The starting design was an antibody Fv modelled against the RNA-binding protein BPUM_0095 from Bacillus pumilus, with its VH loops gathered around a target strand and the helix and loop leading into it.

Target sequence: MSYDKVSQAQSIIIGTKQTVKALKRDSVKEIVVAKDADPALTASVTKLAQEKGVDILVVDSMKKLGKACGIEVGAAAVAIML

Starting design: VH: QVQLQESGPGLVKPSETLSLTCTVSGFSISSYTLHWVRQAPGKGLEWLGVIWTSGTPKYNTPFTSRLTISVDTSKNQFSLKLSSVTAADTAVYYCARSYSRVLDHWGQGTLVTVSS VL: EIVLTQSPDFQSVTPKEKVTITCRASQSVSILLHWYQQKPDQSPKLLIKHASTLESGIPSRFSGSGSGTDFTLTINSLEAEDAATYYCQQNYRAQQTFGQGTKLEIK

The two are predicted to dock like this:
């Protein structure tokens, strides 16, 4: 799983709304999406990343993704910045 | 050790379907975005399309009616089908993986010749 | 479609000289411009990512610069093994493109 990519990244944005905003600014290297997140929460992020040509990494757990970000809650989507 | 290897028939008749498979090792295709690129003899690189980990593809515009890219995660393989081929489709075909928006590893390429 | 135009198409060069190759995009691609080297009968190899970041294992004589529409690949003190064709590539949008290529040969 690509959790180390998140924990070792120099700059990240956490959350679906913030990830969409970062994608619109063309400042994203890749996004990470949790497989166990509600698809309705991540669908718009995933579609926009595809339109922008941004790589999408899929991980299996919101809880582990949140931990990789250094937060006490789960994360559905994270952007790794350029 | 990351490796990608193209396989399929080297000769395809005009009007038929060109079909190639890329077998990968050293990584899971469920973790990376994957591409097909081709190069006609003596010519430059031409991007054909991409497939995201979701199974959603995007094709280069001239190919949207003829090209299908698909993935088989259980076999760690992804494939290309190009229908209604002509001599203009003669090329070396490369599969590649994308990471951080760059094509960081490429297959060795396979020549496909379209001829009667 | 974002068109990438490289210059020159071909250059005959002398070892140890500095070589500059340019890539111009028809619209801004930010820093999402990458450089690949392809030697005869080989697959392309990533050299420079995100306009200026050297890929691991690539000699430091290679460097890249630029953003937006104008990009440059520089080879300081050319080596004989640098004879190859060089391609720029953008992925600012999902619809990706390559430049037409620049072939370098050693005199």
């Amino acid at each position: 799983m690509s959790y180390d990519k998140v924990s070792q990244a120099q700059s990240i944005i956490i959350g679906t709304k913030q990830t969409v905003k970062a994608l619109k600014r063309d400042s994203v290297k890749e996004i990470v999406v949790a497989k166990d997140a509600d698809p309705a929460l991540t669908a718009s992020v995933t579609k926009l990343a595809q339109e922008k040509g941004v790589d999408i990494l899929v991980v299996d757990s919101m809880k582990k993704l949140g931990k990789a970000c250094g937060i006490e809650v789960g994360a559905a989507a994270v952007a790794i910045m350029l | 050790q990351v490796q990608l290897q193209e396989s399929g028939p080297g000769l395809v008749k005009p009007s038929e379907t060109l079909s190639l498979t890329c077998t990968v090792s050293g990584f899971s295709i469920s973790s990376y975005t994957l591409h097909w690129v081709r190069q006609a003899p003596g010519k430059g690189l031409e991007w054909l399309g991409v497939i995201w980990t979701s199974g959603t593809p995007k094709y280069n515009t001239p190919f949207t009616s003829r090209l299908t890219i698909s993935v088989d995660t259980s076999k760690n393989q992804f494939s290309l089908k190009l229908s209604s081929v002509t001599a203009a489709d003669t090329a070396v075909y490369y599969c590649a993986r994308s990471y951080s928006r760059v094509l960081d590893h490429w297959g060795q390429g396979t020549l496909v010749t379209v001829s009667s | 479609e974002i068109v990438l135009t490289q210059s020159p198409d071909f250059q005959s060069v002398t070892p140890k000289e500095k070589v500059t190759i340019t890539c111009r995009a028809s619209q801004s691609v930010s820093i999402l411009l990458h450089w690949y080297q392809q030697k005869p009968d080989q697959s392309p190899k990533l050299l420079i990512k995100h306009a200026s970041t050297l890929e691991s294992g690539i000699p430091s004589r290679f460097s890249g610069s630029g953003s937006g529409t104008d990009f440059t690949l520089t080879i300081n003190s050319l080596e004989a093994e640098d004879a190859a064709t060089y391609y720029c590539q953008q992925n600012y949008r999902a619809q990706q493109t390559f430049g037409q290529g620049t072939k370098l040969e050693i005199k």

Numbering runs sequentially along each chain, and binder residues are marked VH or VL. Target Asp55 sat at the centre of the site, hydrogen-bonded to VH Thr33, VH Ser98 and the backbone of CDR-H3. On one side, CDR-H2 lay against target Gln50 and Ile56; on the other, CDR-H3 reached target Lys5, Lys29 and Glu30. VL touched target Asp26, Lys29, Glu51 and Leu82. All structures, and all verdicts on whether a mutation helped or hurt binding, were computed rather than measured.

The first variant combined VH Trp52Tyr and VH Ser100Gly. The tryptophan, in CDR-H2, had rested against target Gln50 and Ile56 and hydrogen-bonded to the Val54 backbone. The serine, in CDR-H3, had touched target Lys29 and bonded to Glu30 and Asp55. The pair was predicted to destabilize the complex severely, and no reliable pose emerged. Tyrosine probably could not reproduce the indole's geometry, and glycine may have loosened the loop, but the two effects could not be separated.

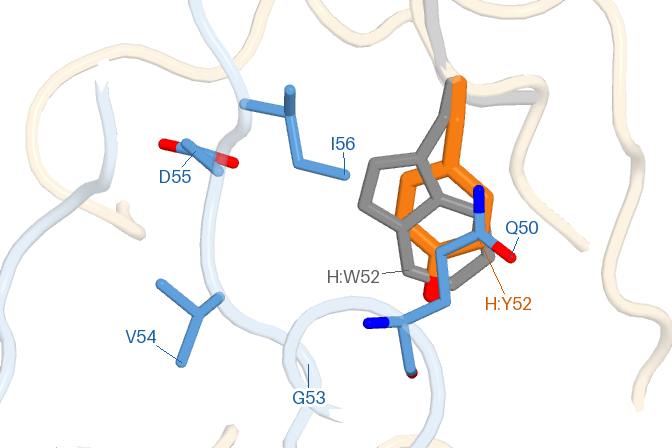
VH Trp52Tyr laid onto the earlier pose near target Gln50, Val54 and Ile56, with the old side chain gray, the new one orange and target residues blue. In every panel, a dashed line is a polar contact in that particular model; the text goes by what most predictions agree on, which may be fewer bonds.

VH Arg101Leu was next paired with VL Leu32Gln. The CDR-H3 arginine had stretched along target Lys29 and Val54 to hydrogen-bond with the backbones of Val28 and Lys52, while its own backbone held Asp55. The CDR-L1 leucine had leaned on target Leu82. A large destabilization was predicted, and the variant could not be placed with confidence. Each mutation reversed the local polarity, plausibly costing hydrogen bonds at one site and a hydrophobic contact at the other.

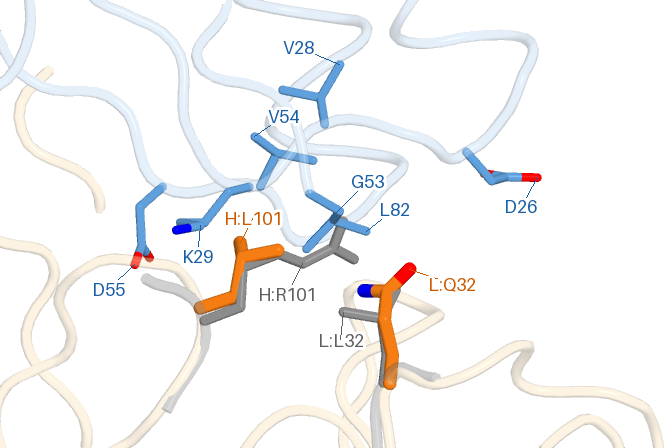
VH Arg101Leu and VL Leu32Gln overlaid on the earlier pose, with target Val28, Lys29, Asp55 and Leu82.

Another variant carried VL Leu32Phe, at the contact with target Leu82, and VL Asn91Ser, at a CDR-L3 residue that had only grazed target Lys52 and Gly53. It was predicted to destabilize the complex. The pose was too uncertain for contacts to explain why.

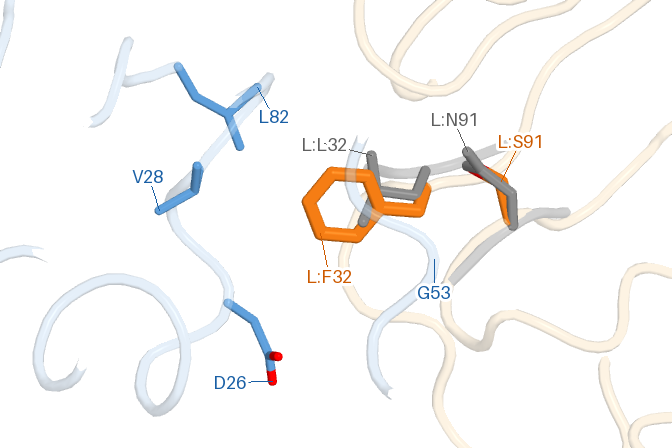
VL Leu32Phe and VL Asn91Ser near target Asp26, Gly53 and Leu82.

VH Arg101Asn shortened the side chain that reached the target Val28 and Lys52 backbones, and VL Ala94His changed a residue bonded backbone to backbone with target Glu51. Predicted stability was about unchanged, so the starting design was kept. VH Asn101 bonded to the target Lys29 backbone and retained the main-chain link to Asp55, while VL His94 bonded to the target Glu51 backbone. VH Ser100 gained a bond to target Lys5, but VL Tyr92 let go of target Asp26. The new contacts may have roughly offset those lost.

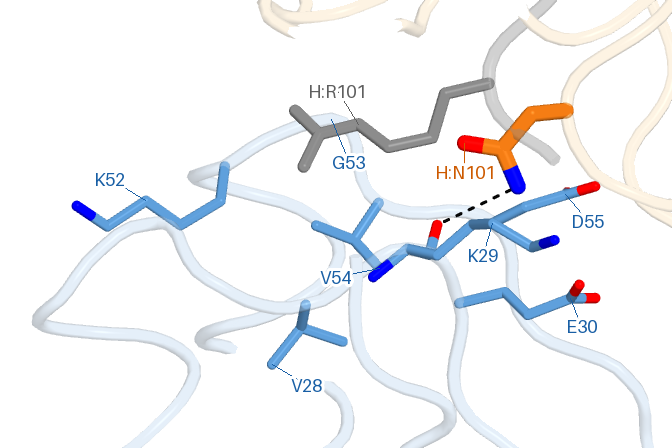
VH Arg101Asn among target Val28, Lys29, Lys52 and Asp55.

VH Arg101Leu was then tried with VH Ser31Asp, replacing the same arginine and a CDR-H1 serine that had lightly touched target Ile56 and Leu57. This combination was predicted to destabilize the complex greatly, and it gave no dependable pose. Both variants with this leucine had now fared badly, suggesting that a nonpolar side chain suited the nearby backbone carbonyls poorly, though neither tested it alone.

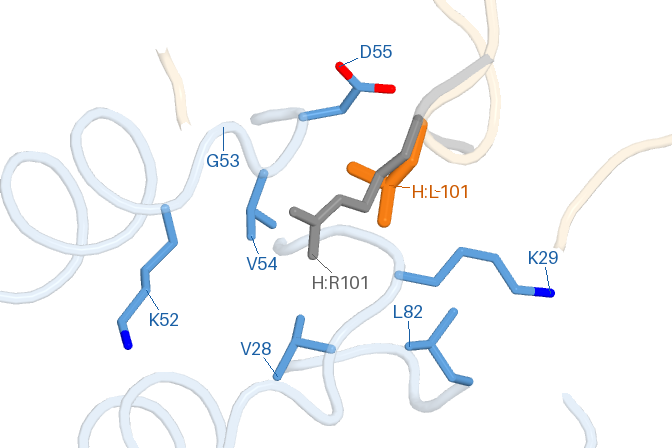
VH Arg101Leu superimposed on the earlier pose beside target Val28, Lys29, Lys52 and Asp55.

VH Ser98Tyr came with VL Tyr92Trp. The serine had hydrogen-bonded to target Asp55, and the tyrosine had both touched and bonded to target Asp26. The prediction was a less stable complex. With no trustworthy geometry, crowding near Asp55 and loss of the bond to Asp26 were only possible explanations.

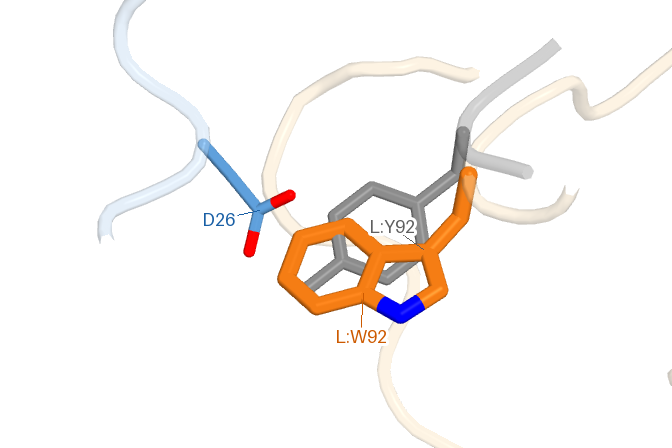
VL Tyr92Trp next to target Asp26.

The next mutations were VH Ser54Ile, at a CDR-H2 residue hydrogen-bonded to target Gln50, and VL Tyr92His, at the contact with target Asp26. Together they were predicted to stabilize the complex greatly, and the variant became the best design so far. VH Ile54 nestled against target Thr46, Ile56 and Val58 while bonding to Gln50 through its backbone. VH Ser30 and VH Ser31 gained bonds to target Val58 and Ser2, respectively, whereas VL His92 hardly reached the target. Covering a hydrophobic patch with isoleucine seemed the likelier source of the gain, although it was not isolated.

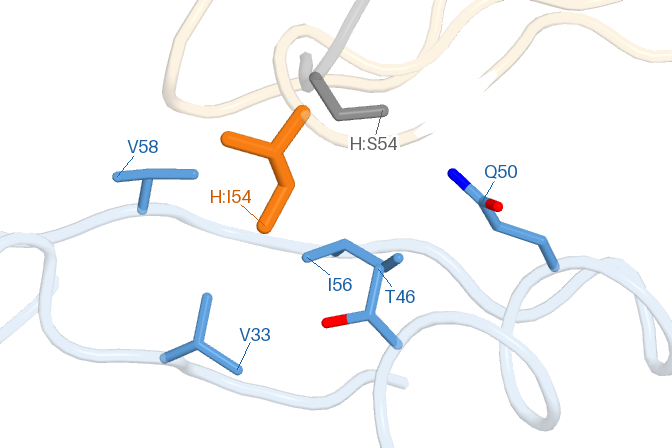
VH Ser54Ile with target Thr46, Gln50, Ile56 and Val58.

On that background, VH Tyr99Phe removed the hydroxyl from a CDR-H3 ring lying against target Lys5, and VL His92Tyr reverted the histidine that skimmed target Asp26 and Lys52. The variant was predicted to stabilize the complex, and both mutations were carried forward. VH Phe99 contacted target Glu30 as well as Lys5, VH Ser100 regained a bond to target Glu30, and VL Tyr92 again held target Asp26. Either site could have supplied the benefit.

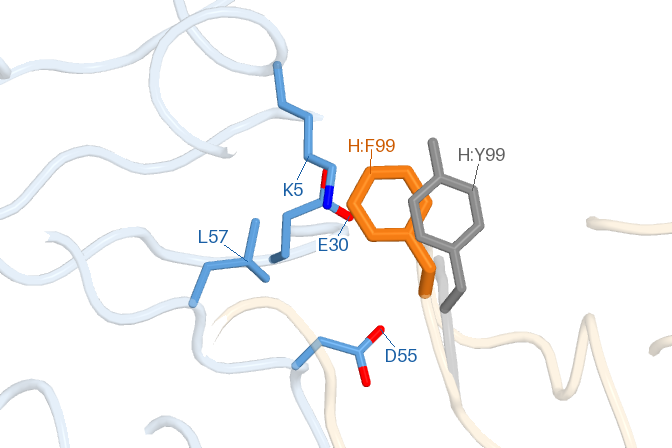
VH Tyr99Phe near target Lys5, Glu30 and Leu57.

VH Thr56Gln was tested alone, at a CDR-H2 position in faint contact with target Gln50. It was predicted to leave stability essentially as it was and was not retained. The glutamine engaged Gln50 just as little, suggesting that this side chain lay at the margin of the interface.

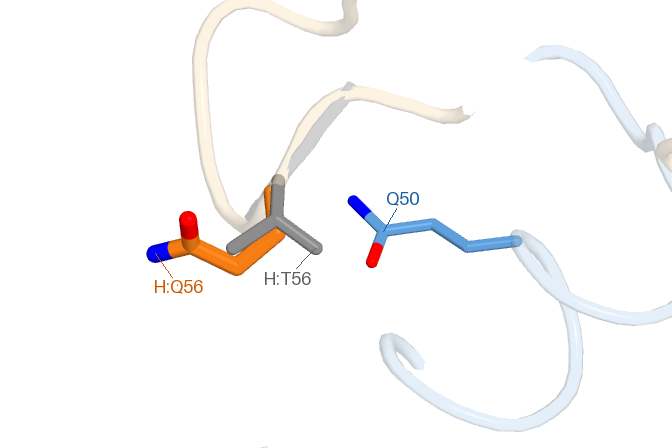
VH Thr56Gln beside target Gln50.

VH Lys58Leu and VH Arg101Tyr replaced a lysine resting on target Gln50 and the arginine running past target Lys29 and Val54. Computation pointed to strong destabilization, with no well-defined binding arrangement. A rigid ring may have fitted poorly where the flexible arginine had reached backbone groups, though losing the lysine could also have mattered.

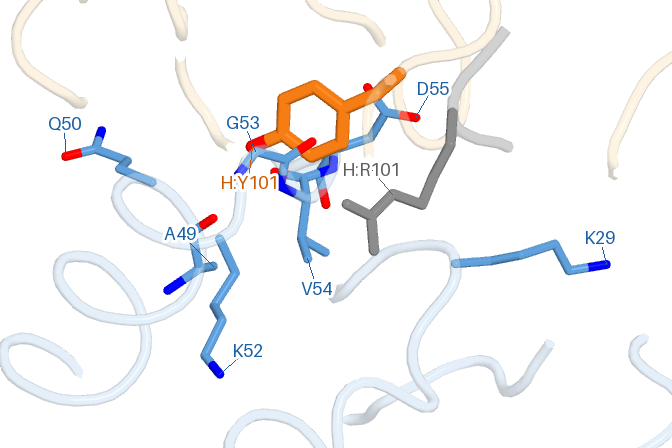
VH Arg101Tyr laid onto the earlier pose among target Lys29, Lys52, Val54 and Asp55.

VH Arg101Ser, at the same backbone-binding site, was combined with VL Arg93Lys. In the best design so far, that CDR-L3 arginine formed a salt bridge with target Asp26 and lay against the like-charged Lys52. The complex was predicted to be much less stable. VH Ser101 bonded to the target Lys29 and Asp55 backbones, but the bonds to Val28 and Lys52 were gone. VL Lys93 made no salt bridge, and VH Thr33 lost its hold on target Asp55. These scattered losses probably added up.

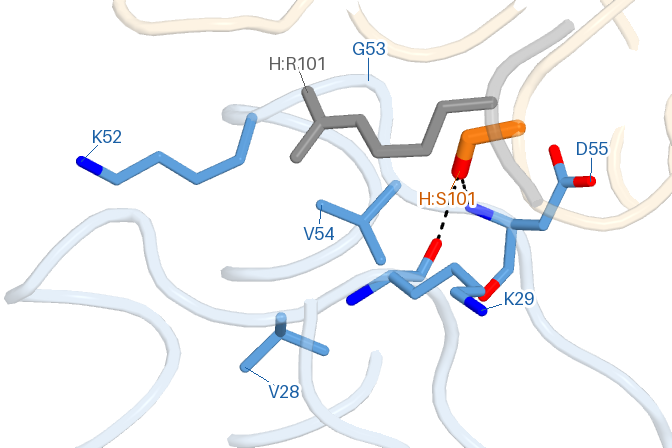
VH Arg101Ser with target Val28, Lys29, Lys52 and Asp55.

VL Arg93Lys, again replacing the salt-bridging arginine, was next joined by VH Thr33Ser. The CDR-H1 threonine had pressed against target Asp55 and hydrogen-bonded to it and to the Ile56 backbone. These mutations were predicted to destabilize the complex sharply. VH Ser33 kept only the Asp55 bond, VL Lys93 merely brushed target Lys52, and VL Ala94 lost its backbone bond to target Glu51. Threonine's methyl group may have supplied packing and oriented the hydroxyl, but its share of the effect was unresolved.

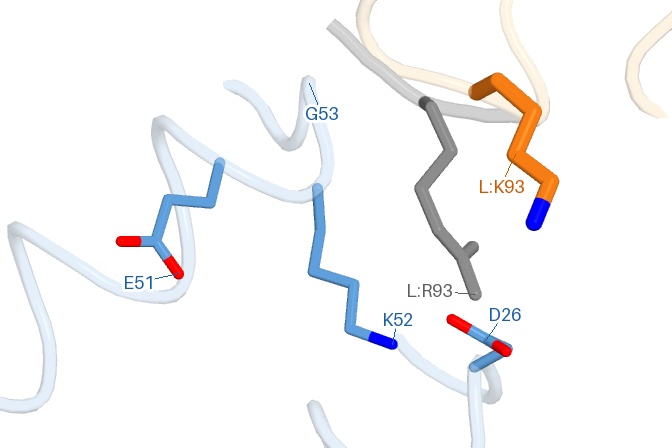
VL Arg93Lys near target Asp26, Glu51 and Lys52.

The single mutation VH Phe99Leu exchanged the ring lying on target Lys5 and Glu30 for a branched aliphatic group. It was predicted to stabilize the complex and gave a new best design so far. The leucine kept both contacts and added target Leu57. It probably fitted the space between these side chains better than a flat ring did.

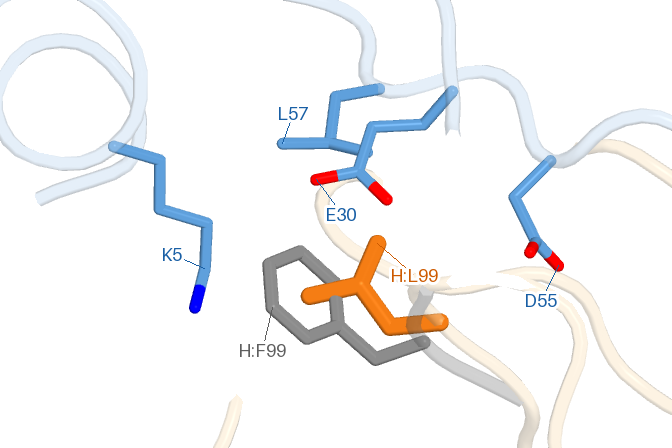
VH Phe99Leu among target Lys5, Glu30, Asp55 and Leu57.

VH Thr53Pro was then combined with VL Arg93Lys. By this stage the CDR-H2 threonine scarcely touched target Val58, and the arginine, no longer salt-bridged, only skirted target Glu51, Lys52 and Gly53. A more stable complex was predicted, and both mutations were kept. VH Pro53 sat against target Ile56 and Val58, VH Ser31 took over backbone bonding to target Val58 from VH Ser30, and VH Tyr32 met target Leu57. In exchange, VH Thr33 lost its bond to target Asp55, and VH Ile54 its contact with target Ile56. Because VL Lys93 remained peripheral, proline's packing and rigidity offered the more plausible explanation. The lysine may have been tolerated because there was no salt bridge left to lose.

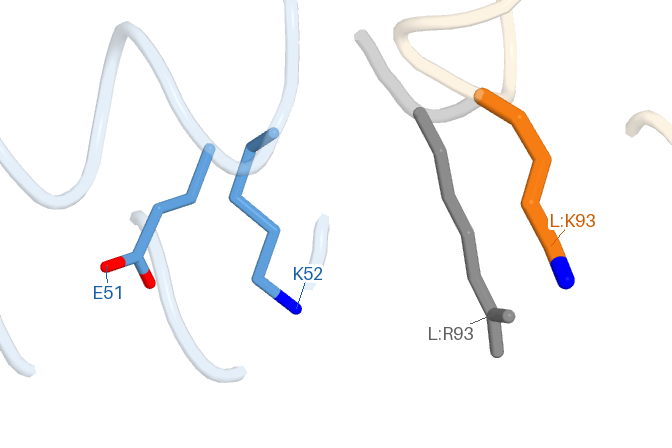
VL Arg93Lys beside target Glu51 and Lys52.

VH Trp52Leu replaced the indole that covered target Gln50, Gly53 and Ile56 and bonded to the Val54 backbone. On its own, it was predicted to destabilize the complex severely. Leucine still reached Gln50 and Ile56 but gave up the Gly53 contact and the hydrogen bond, and VH Thr33 no longer rested on target Asp55. Hydrophobicity alone was apparently no substitute for a broad ring with a well-placed donor.

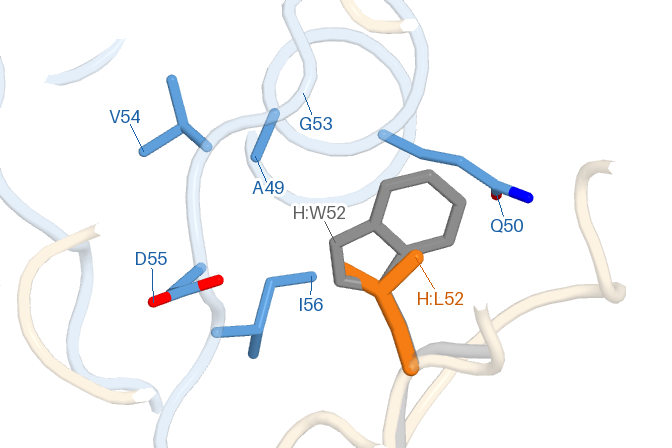
VH Trp52Leu with target Gln50, Gly53, Val54 and Ile56.

VH Pro53Ala and VH Ser100Glu altered the proline on target Ile56 and Val58 and the serine whose hydroxyl bonded to target Lys5 and Glu30. This variant was predicted to destabilize the complex. VH Ala53 retained only the Val58 contact. VH Glu100 formed a salt bridge with target Lys5 but also approached target Glu30, so charge repulsion, reduced packing or both may have outweighed the new ion pair.

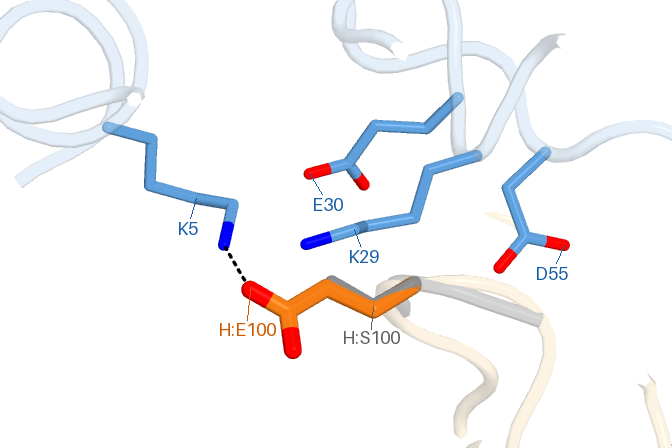
VH Ser100Glu near target Lys5, Lys29, Glu30 and Asp55.

The best design overall carried VH Thr53Pro, VH Ser54Ile, VH Tyr99Leu and VL Arg93Lys. Its interface was modelled with confidence, and its complex was predicted to be far more stable than that of the starting design.

Final design: VH: QVQLQESGPGLVKPSETLSLTCTVSGFSISSYTLHWVRQAPGKGLEWLGVIWPIGTPKYNTPFTSRLTISVDTSKNQFSLKLSSVTAADTAVYYCARSLSRVLDHWGQGTLVTVSS VL: EIVLTQSPDFQSVTPKEKVTITCRASQSVSILLHWYQQKPDQSPKLLIKHASTLESGIPSRFSGSGSGTDFTLTINSLEAEDAATYYCQQNYKAQQTFGQGTKLEIK

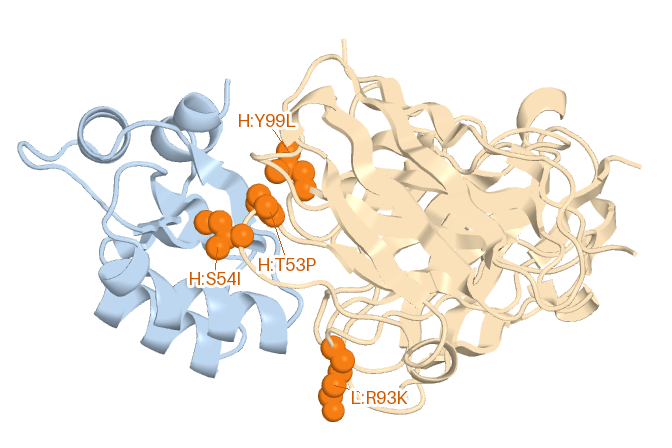
The whole final complex, with the target pale blue, the binder pale orange and side chains that differ from the start as orange spheres.

The predictions favored a binder that used mainly VH to hydrogen-bond to target Asp55 and the exposed backbone around it, while covering the adjacent nonpolar surface. In CDR-H2, that meant tryptophan at VH 52 and compact hydrophobic residues, here VH Pro53 and Ile54, over target Thr46, Ile56 and Val58. In CDR-H3, leucine was preferred to phenylalanine at VH 99, with small hydroxyl side chains at VH 98 and 100 serving the target's charged groups. VH 101 was best left as arginine, although asparagine was tolerated in one pairing. VH Thr33 and VL Leu32 supplied supporting contacts.

The clearest thing to avoid was replacing VH Trp52. On the less direct evidence of paired mutations, the predictions also disfavored leucine, tyrosine or serine at VH 101, a bulky ring at VH 98, serine at VH 33, and glycine or a negative charge at VH 100, next to target Glu30.